# Nanobody variants against a Bacillota immunity protein 40 domain

The target is an immunity protein 40 domain-containing protein from Bacillota.

Target sequence: MQDYIVLLGRAGLEYHDKKGIKYFVDSELCMGDEYDEYDYAIYVDSIKRMDSDRNLNNNEKIKIAEKVLFLCKKDGMKPQLFYDK

Starting nanobody (VHH) sequence: DVQLVESGGGLVQPGGSLRLSCAASGFTFSLYGMGWFRQAPGKEREFIGAISANGRILFYAVSEWGRFTISRDNSKNTLYLQMNSLRPEDTAVYYCAASSLLLRFYGPEADYWGQGTLVTVSS

Predicted starting complex, target first:
Amino acid sequence: MQDYIVLLGRAGLEYHDKKGIKYFVDSELCMGDEYDEYDYAIYVDSIKRMDSDRNLNNNEKIKIAEKVLFLCKKDGMKPQLFYDK
Amino acid sequence: DVQLVESGGGLVQPGGSLRLSCAASGFTFSLYGMGWFRQAPGKEREFIGAISANGRILFYAVSEWGRFTISRDNSKNTLYLQMNSLRPEDTAVYYCAASSLLLRFYGPEADYWGQGTLVTVSS
């Protein structure tokens, strides 16, 4: 079972891991002249498991964000991680 | 020499299902994101959803989430659209599209377009 991403329109995505667990990741499309270094913003602190109300710790969030970053880059997007608190 | 040829359209009753196919040739299919659009008479072309080159990124128009499933088979150079719970409002010509830049489908833009296949949902 492979992991994958579902983009939720122009903002937000779901990361589906190899075990079928879904994570919400706040994110947004960044198209326009002012965004020539990246086209997709990923908000690491936003990451949460969709089948639970518990917050993920920072290490868990970073691991999910790196998976999302990798998948986006591999498909030709120019993602950038943001660590807003 | 790029060709995108849709098939599988036809007449179906409300609540029914259809599976559309898009056969691709003339480019390296596995390097392109693929998308589905539709156009009803008198309306603008509407984005349905898309799938990235390796199949690991999916996006769907919010209104279509849950009823339609996009998949691809890179070994067969074929894109698929599974449509369930069809409604008369789904009546349209359905187009497949290819783009080397996945996010261009939001524009809506594409490098290549198919000719379309008609889906009619009626009693």

All structures and effects on binding described here are computed, not measured.

## Round 1: S52H

In the starting design, which is the first incumbent, CDR2 residue S52 rests against target D75 and hydrogen-bonds to it. Mutating it to histidine gives a large predicted loss. The model cannot place the variant on the target with confidence, perhaps because an imidazole ring is too bulky for the space a serine hydroxyl occupies.

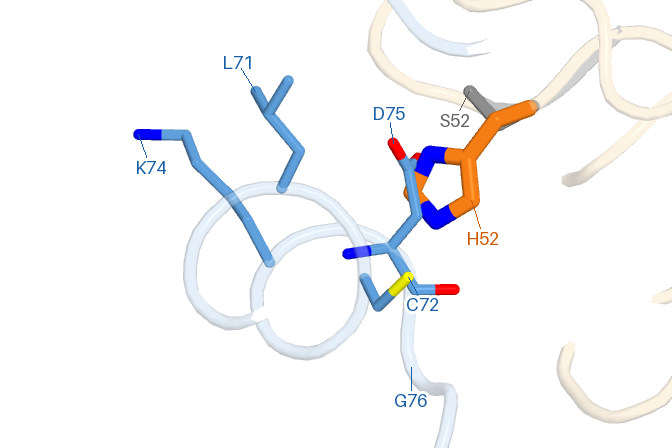
S52H is laid onto the incumbent's pose, with the old side chain in gray, the new one in orange and target L71, C72, K74, D75 and G76 in blue. Here and below, any dashes link polar atoms that lie close in one sampled model; the discussion ignores those that don't recur across predictions.

## Round 2: S52T

Threonine at binder position 52 keeps a hydroxyl like the one that bonds to target D75 and adds a methyl group. The variant is expected to be a much weaker binder than the incumbent. No reliable binding geometry emerges, which suggests that a hydroxyl is not enough: the branch may crowd the site or turn the hydroxyl away from its partner.

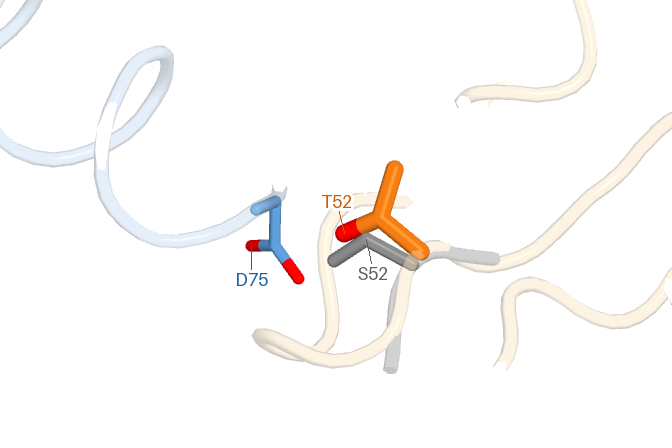
S52T is overlaid on the incumbent's pose beside target D75.

## Round 3: S99H

Binder S99, in CDR3, has no persistent contact with the target and here becomes histidine. The result is a large predicted gain, and the S99H variant becomes the incumbent.

H99 makes no lasting contact either, and binder Y106 loses its hydrogen bond to the backbone of target G9. The contacts do not explain the gain, although an effect on the shape of CDR3 is possible.

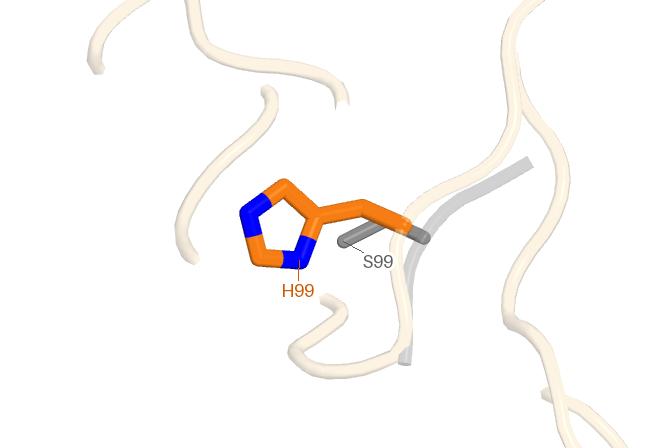
S99H is shown with no target residue near enough to draw.

## Round 4: L103I

In the incumbent, CDR3 residue L103 lies against target L29, D39, Y40 and M77. Isoleucine keeps its size and hydrophobicity but moves the branch closer to the backbone. The modelled interface deteriorates sharply.

I103 still touches target L29, D39 and M77 but no longer reaches Y40. A poorer fit to this largely hydrophobic patch may be costly when no other contact makes up for it.

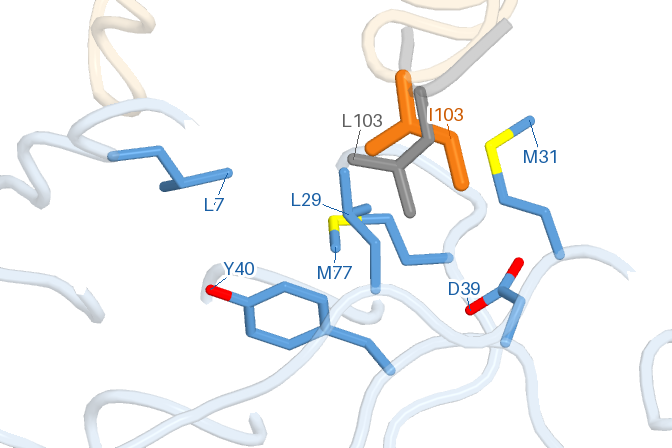
L103I is shown among target L7, L29, M31, D39, Y40 and M77.

## Round 5: S52Y

Tyrosine replaces binder S52, moving the hydroxyl that bonds to target D75 to the far end of an aromatic ring. By the model, this variant is far less likely to bind. It has no dependable placement on the target, and the ring probably cannot fit where serine sits.

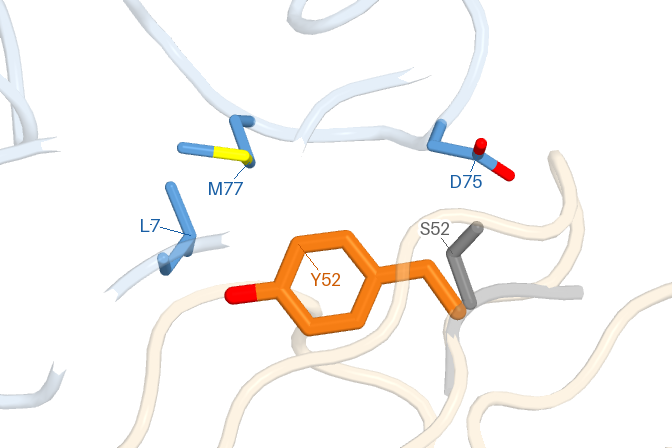
S52Y is superimposed on the incumbent's pose with target L7, D75 and M77.

## Round 6: F59Q

Binder F59, in CDR2, covers target L7 and G9, and the mutation exchanges its ring for the polar amide of glutamine. The predicted effect is strongly negative. The modelled complex becomes uncertain, so new contacts cannot be assigned. A leucine and a glycine offer a mostly nonpolar surface, which likely suits a flat ring better than a flexible polar chain.

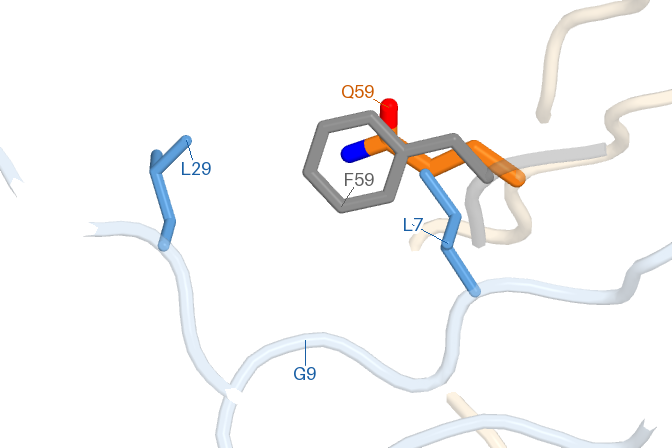
F59Q is shown with target L7, G9 and L29.

## Round 7: I57R/L58Y

Neighbouring CDR2 residues change together, I57 to arginine and L58 to tyrosine. Binder I57 nestles among target I5, L7, C72 and D75, while binder L58 touches target Y4 and V6 and forms backbone hydrogen bonds with target I5 and L7. The pair brings a large predicted loss.

The model finds no convincing arrangement of the complex. Putting a long, charged side chain among mostly nonpolar residues is a plausible cause, but the effects of the two mutations cannot be separated.

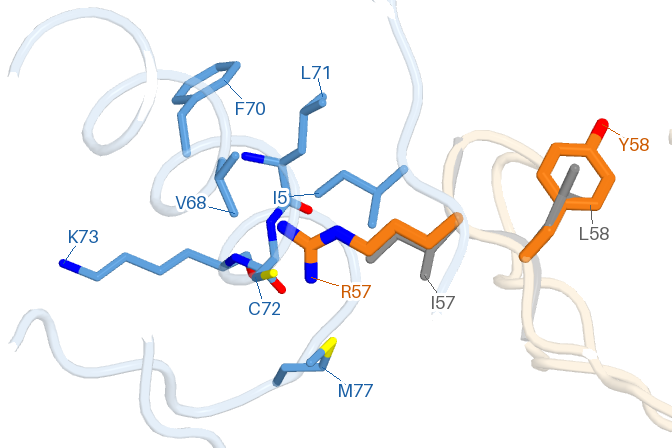
I57R/L58Y is laid onto the incumbent's pose with target I5, V68, F70, L71, C72, K73 and M77.

## Round 8: S52D

Aspartate puts a carboxylate at binder position 52, where serine hydrogen-bonds to target D75. A much weaker binder is expected, and the variant's position on the target is unresolved. Like the other replacements so far, aspartate is larger than serine. It also lacks a side-chain hydrogen-bond donor and would probably repel the target's aspartate.

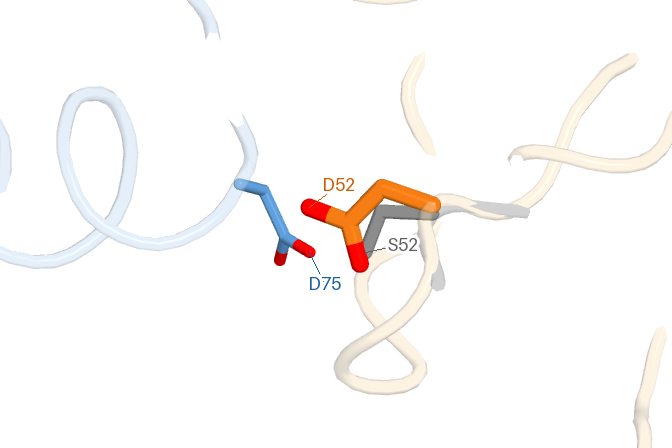
S52D is overlaid on the incumbent's pose next to target D75.

## Round 9: L58R

Binder L58 becomes arginine. The leucine side chain lies across target Y4 and V6, while its backbone pairs with the same strand at I5 and L7. The model rates the variant much less likely to bind and gives it no trustworthy pose.

Arginine could in principle make the same backbone bonds, so the loss suggests that the pairing also needs a compatible, hydrophobic side chain.

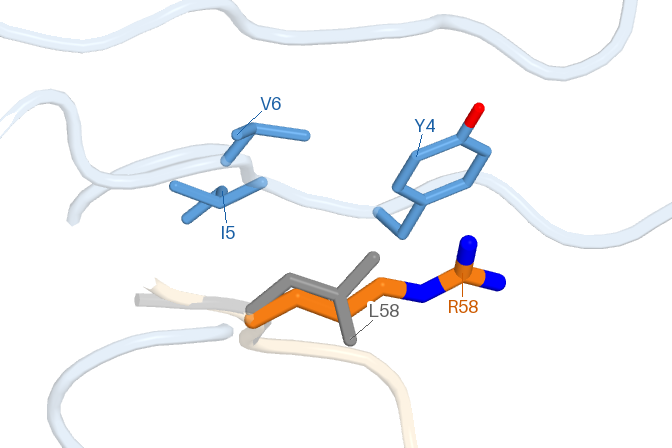
L58R is shown alongside target Y4, I5 and V6.

## Round 10: L31S/N54S

Serine replaces both binder L31, a CDR1 residue with no regular target contact, and binder N54, a CDR2 residue whose backbone hydrogen-bonds to target D75. The modelled interface improves, and both mutations join S99H in the incumbent.

S54 keeps the backbone bond and adds a side-chain hydrogen bond to target D75, while binder A53 loses its backbone bond to that residue. S31 still does not engage the target. A short hydroxyl suits a nearby carboxylate and may account for the gain, but this round does not isolate either mutation.

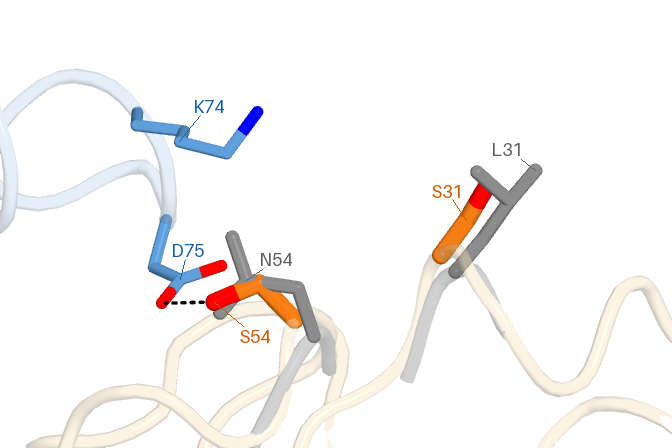
L31S/N54S is shown with target K74 and D75.

## Round 11: S52Y/Y106F

Tyrosine again replaces binder S52, the partner of target D75, while CDR3 residue Y106 loses its hydroxyl to become phenylalanine. In the incumbent, Y106 touches target G9, R10 and L29 and hydrogen-bonds to R10. The combination produces a large predicted loss.

No well-defined complex results. S52Y alone has a similar effect in round 5 and could explain this one, so little can be concluded about Y106F.

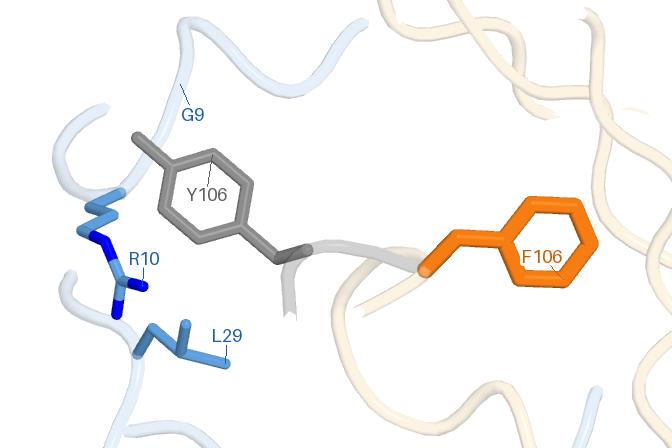
Y106F is shown on the incumbent's pose with target G9, R10 and L29.

## Round 12: S52R

Arginine brings a positive charge to binder position 52, where serine touches and bonds to the negatively charged target D75. The effect on predicted binding is strongly negative, and the model no longer settles on a placement. Opposite charge apparently cannot compensate for a side chain too long for the site.

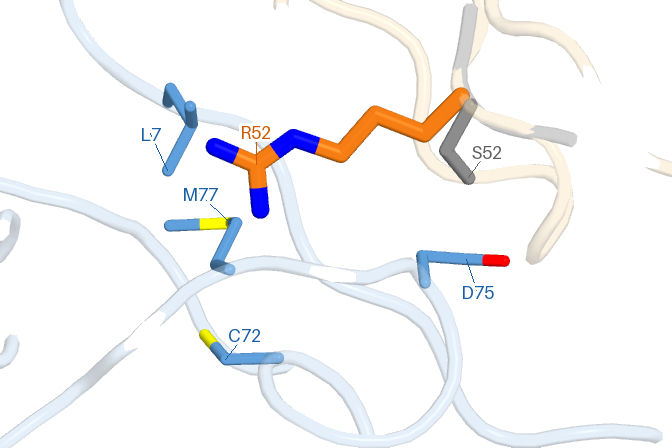
S52R is superimposed on the incumbent's pose with target L7, C72, D75 and M77.

## Round 13: S54R

Binder S54, which bonds to target D75 through both backbone and side chain, becomes arginine. The variant is expected to be a weaker binder than the incumbent.

R54 keeps the backbone bond and leans on target K74 and D75, but the side-chain hydrogen bond disappears and no salt bridge replaces it. Elsewhere, binder A53 regains its backbone bond to target D75, binder Y106 bonds to the backbone of target G9, and binder L58 loses contact with target V6. The serine hydroxyl may be worth more than the added contacts.

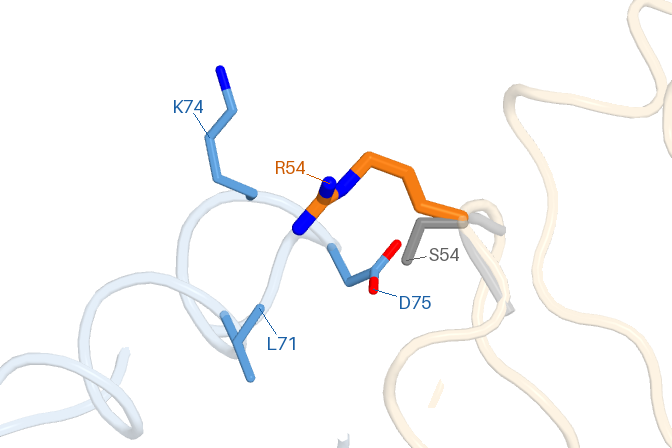
S54R is shown near target L71, K74 and D75.

## Round 14: L103I

Isoleucine replaces binder L103 again, now in an incumbent that also carries L31S/N54S. The leucine still contacts target L29, D39, Y40 and M77. Predicted binding is essentially unchanged, and the incumbent keeps leucine.

As in round 4, I103 loses target Y40 and retains the rest. This time, however, binder L101 comes to rest on target G76 and M77, which may compensate. The same mutation can thus fare quite differently in closely related designs.

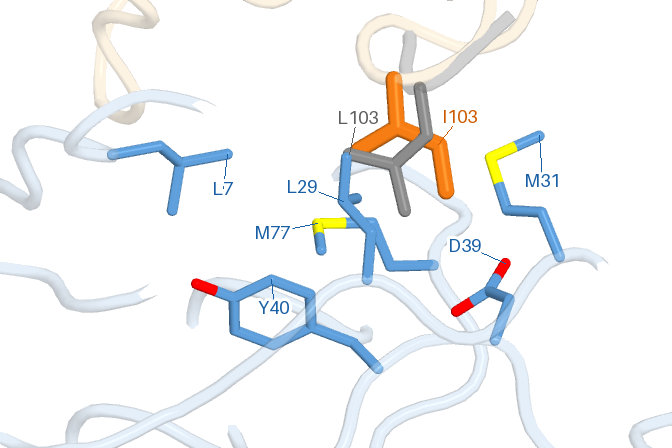
L103I is drawn with target L7, L29, M31, D39, Y40 and M77.

## Round 15: L103R

Arginine takes the place of binder L103, whose target neighbours are the acidic D39 and the more hydrophobic L29, Y40 and M77. The modelled interface deteriorates greatly.

R103 touches target D39 and forms a salt bridge with it, but gives up L29, Y40 and M77. A charge pair with a loop residue seems a poor exchange for that nonpolar packing.

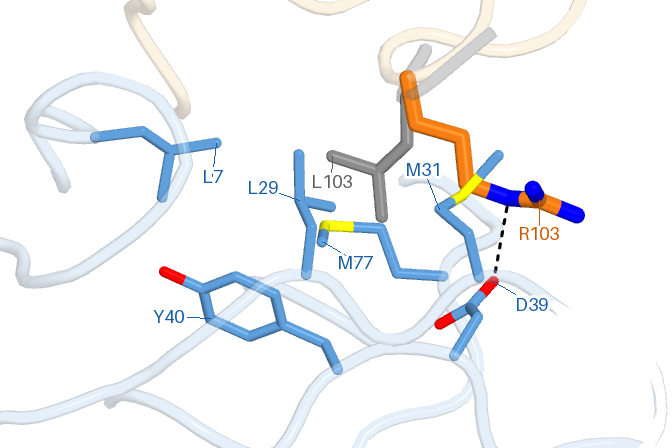
L103R is shown amid target L7, L29, M31, D39, Y40 and M77.

## Round 16: S54K

Lysine replaces binder S54, exchanging the hydroxyl that bonds to target D75 for an amine on a long chain. This is a predicted loss.

K54 rests against target D75 and keeps the backbone bond, but its side chain makes no hydrogen bond. Binder A53 and R56 gain backbone bonds to target D75, and binder I57 reaches target M77. Both basic replacements lose the serine's side-chain bond and fare worse, which supports the inference that a short donor suits this position.

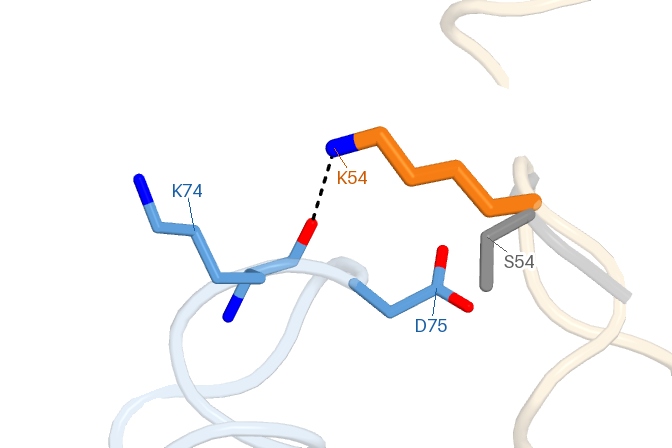
S54K is shown beside target K74 and D75.

## Round 17: S52Y/L58W

Aromatic residues enter CDR2 at S52, which bonds to target D75, and at L58, which touches target Y4 and V6 and pairs with the backbone of target I5 and L7. The variant is far less likely to bind, by the model, and its docked geometry is unreliable. Crowding by Y52 could be sufficient cause, leaving the effect of tryptophan at position 58 unknown.

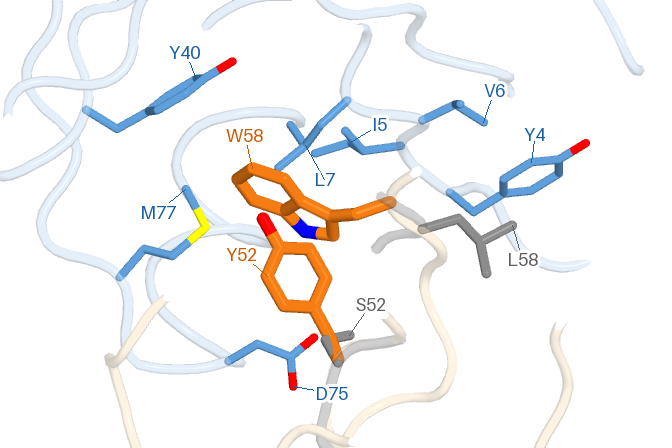
S52Y/L58W is laid onto the incumbent's pose with target Y4, I5, V6, L7, Y40, D75 and M77.

## Round 18: P108L

Binder P108, in CDR3, has no sustained contact with the target, and leucine removes the constraint its ring places on the backbone. The predicted effect is positive, and P108L is carried into the incumbent.

L108 does not engage the target either. The new contacts come from binder framework residue Y60, which touches target V6 and forms backbone hydrogen bonds with target L7 and G9, extending the strand pairing. That extension may underlie the gain, although the contacts do not show how a CDR3 mutation brings it about.

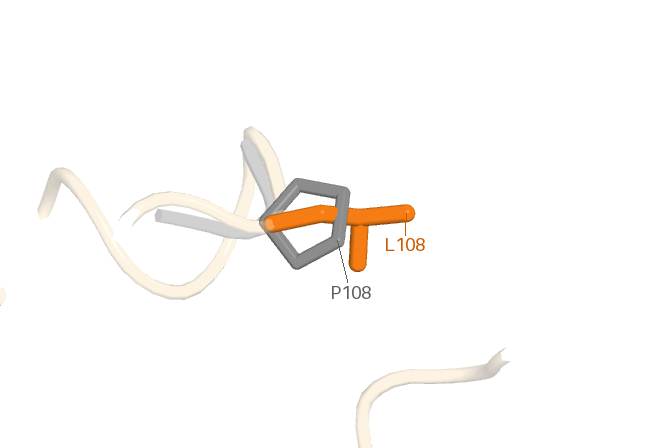
P108L is shown with no target residue within drawing distance.

## Round 19: S52R/L58W

Arginine replaces binder S52 beside target D75, and tryptophan replaces binder L58, which lies along the target strand from Y4 to L7. The variant is expected to be a far weaker binder, so the incumbent stands.

The complex is too uncertain for contacts to be read. S52R alone gives a large predicted loss in round 12, so excess bulk at position 52 is again a likely cause, and L58W cannot be judged separately.

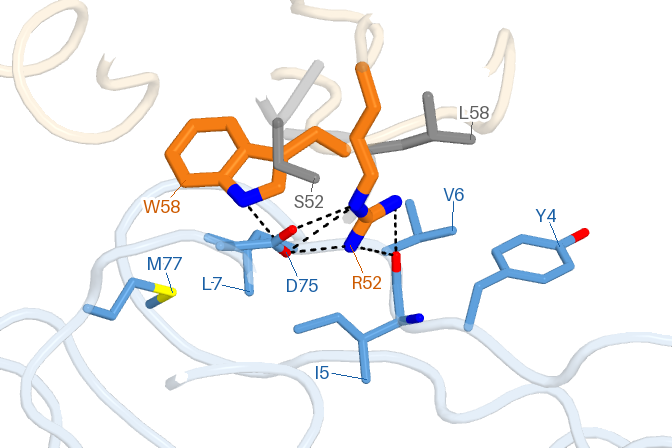
S52R/L58W is shown with target Y4, I5, V6, L7, D75 and M77.

## The best design

The best design of the series carries L31S/N54S/S99H/P108L. It shows a large predicted gain over the start, and its interface is modelled with confidence.

Final sequence: DVQLVESGGGLVQPGGSLRLSCAASGFTFSSYGMGWFRQAPGKEREFIGAISASGRILFYAVSEWGRFTISRDNSKNTLYLQMNSLRPEDTAVYYCAAHSLLLRFYGLEADYWGQGTLVTVSS

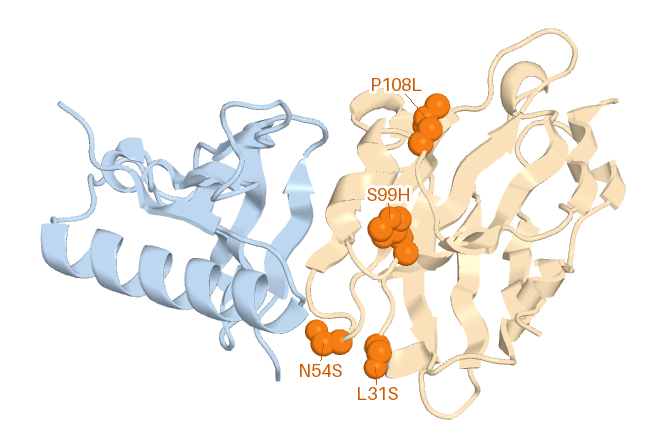
The whole final complex is shown with the target in pale blue, the binder in pale orange and the side chains of L31S/N54S/S99H/P108L as orange spheres.

## What this target wants from a binder

The predictions favor a binder that pairs its backbone with the target's N-terminal strand. Binder R56, L58 and Y60 make these bonds, to target I5, L7 and the adjoining G9. Hydrophobic side chains accompany the pairing: binder I57 against target I5, L7 and C72, binder L58 against target Y4 and V6, and binder F59 against target L7 and G9. At one end, binder R56 adds a salt bridge to target D3, though that position is never varied. Arginine at binder position 58 and glutamine at 59 are strongly disfavored, as is I57R/L58Y.

Around target D75, the predictions favor small hydrogen-bond donors, with serine at binder positions 52 and 54. Every replacement tried at 52, even threonine, brings a large predicted loss, while arginine or lysine at 54 brings a smaller one.

In CDR3, the model favors leucine at 103 against target L29, D39, Y40 and M77, with binder Y106 resting on target R10 and L29. Isoleucine at 103 is at best neutral. Long basic side chains are best avoided at binder positions 52, 54 and 103, despite the target aspartates beside them. Histidine at binder position 99 and leucine at 108 each give a predicted gain without steady contact of their own, so the favored design also depends on residues that may shape the loop from outside the interface.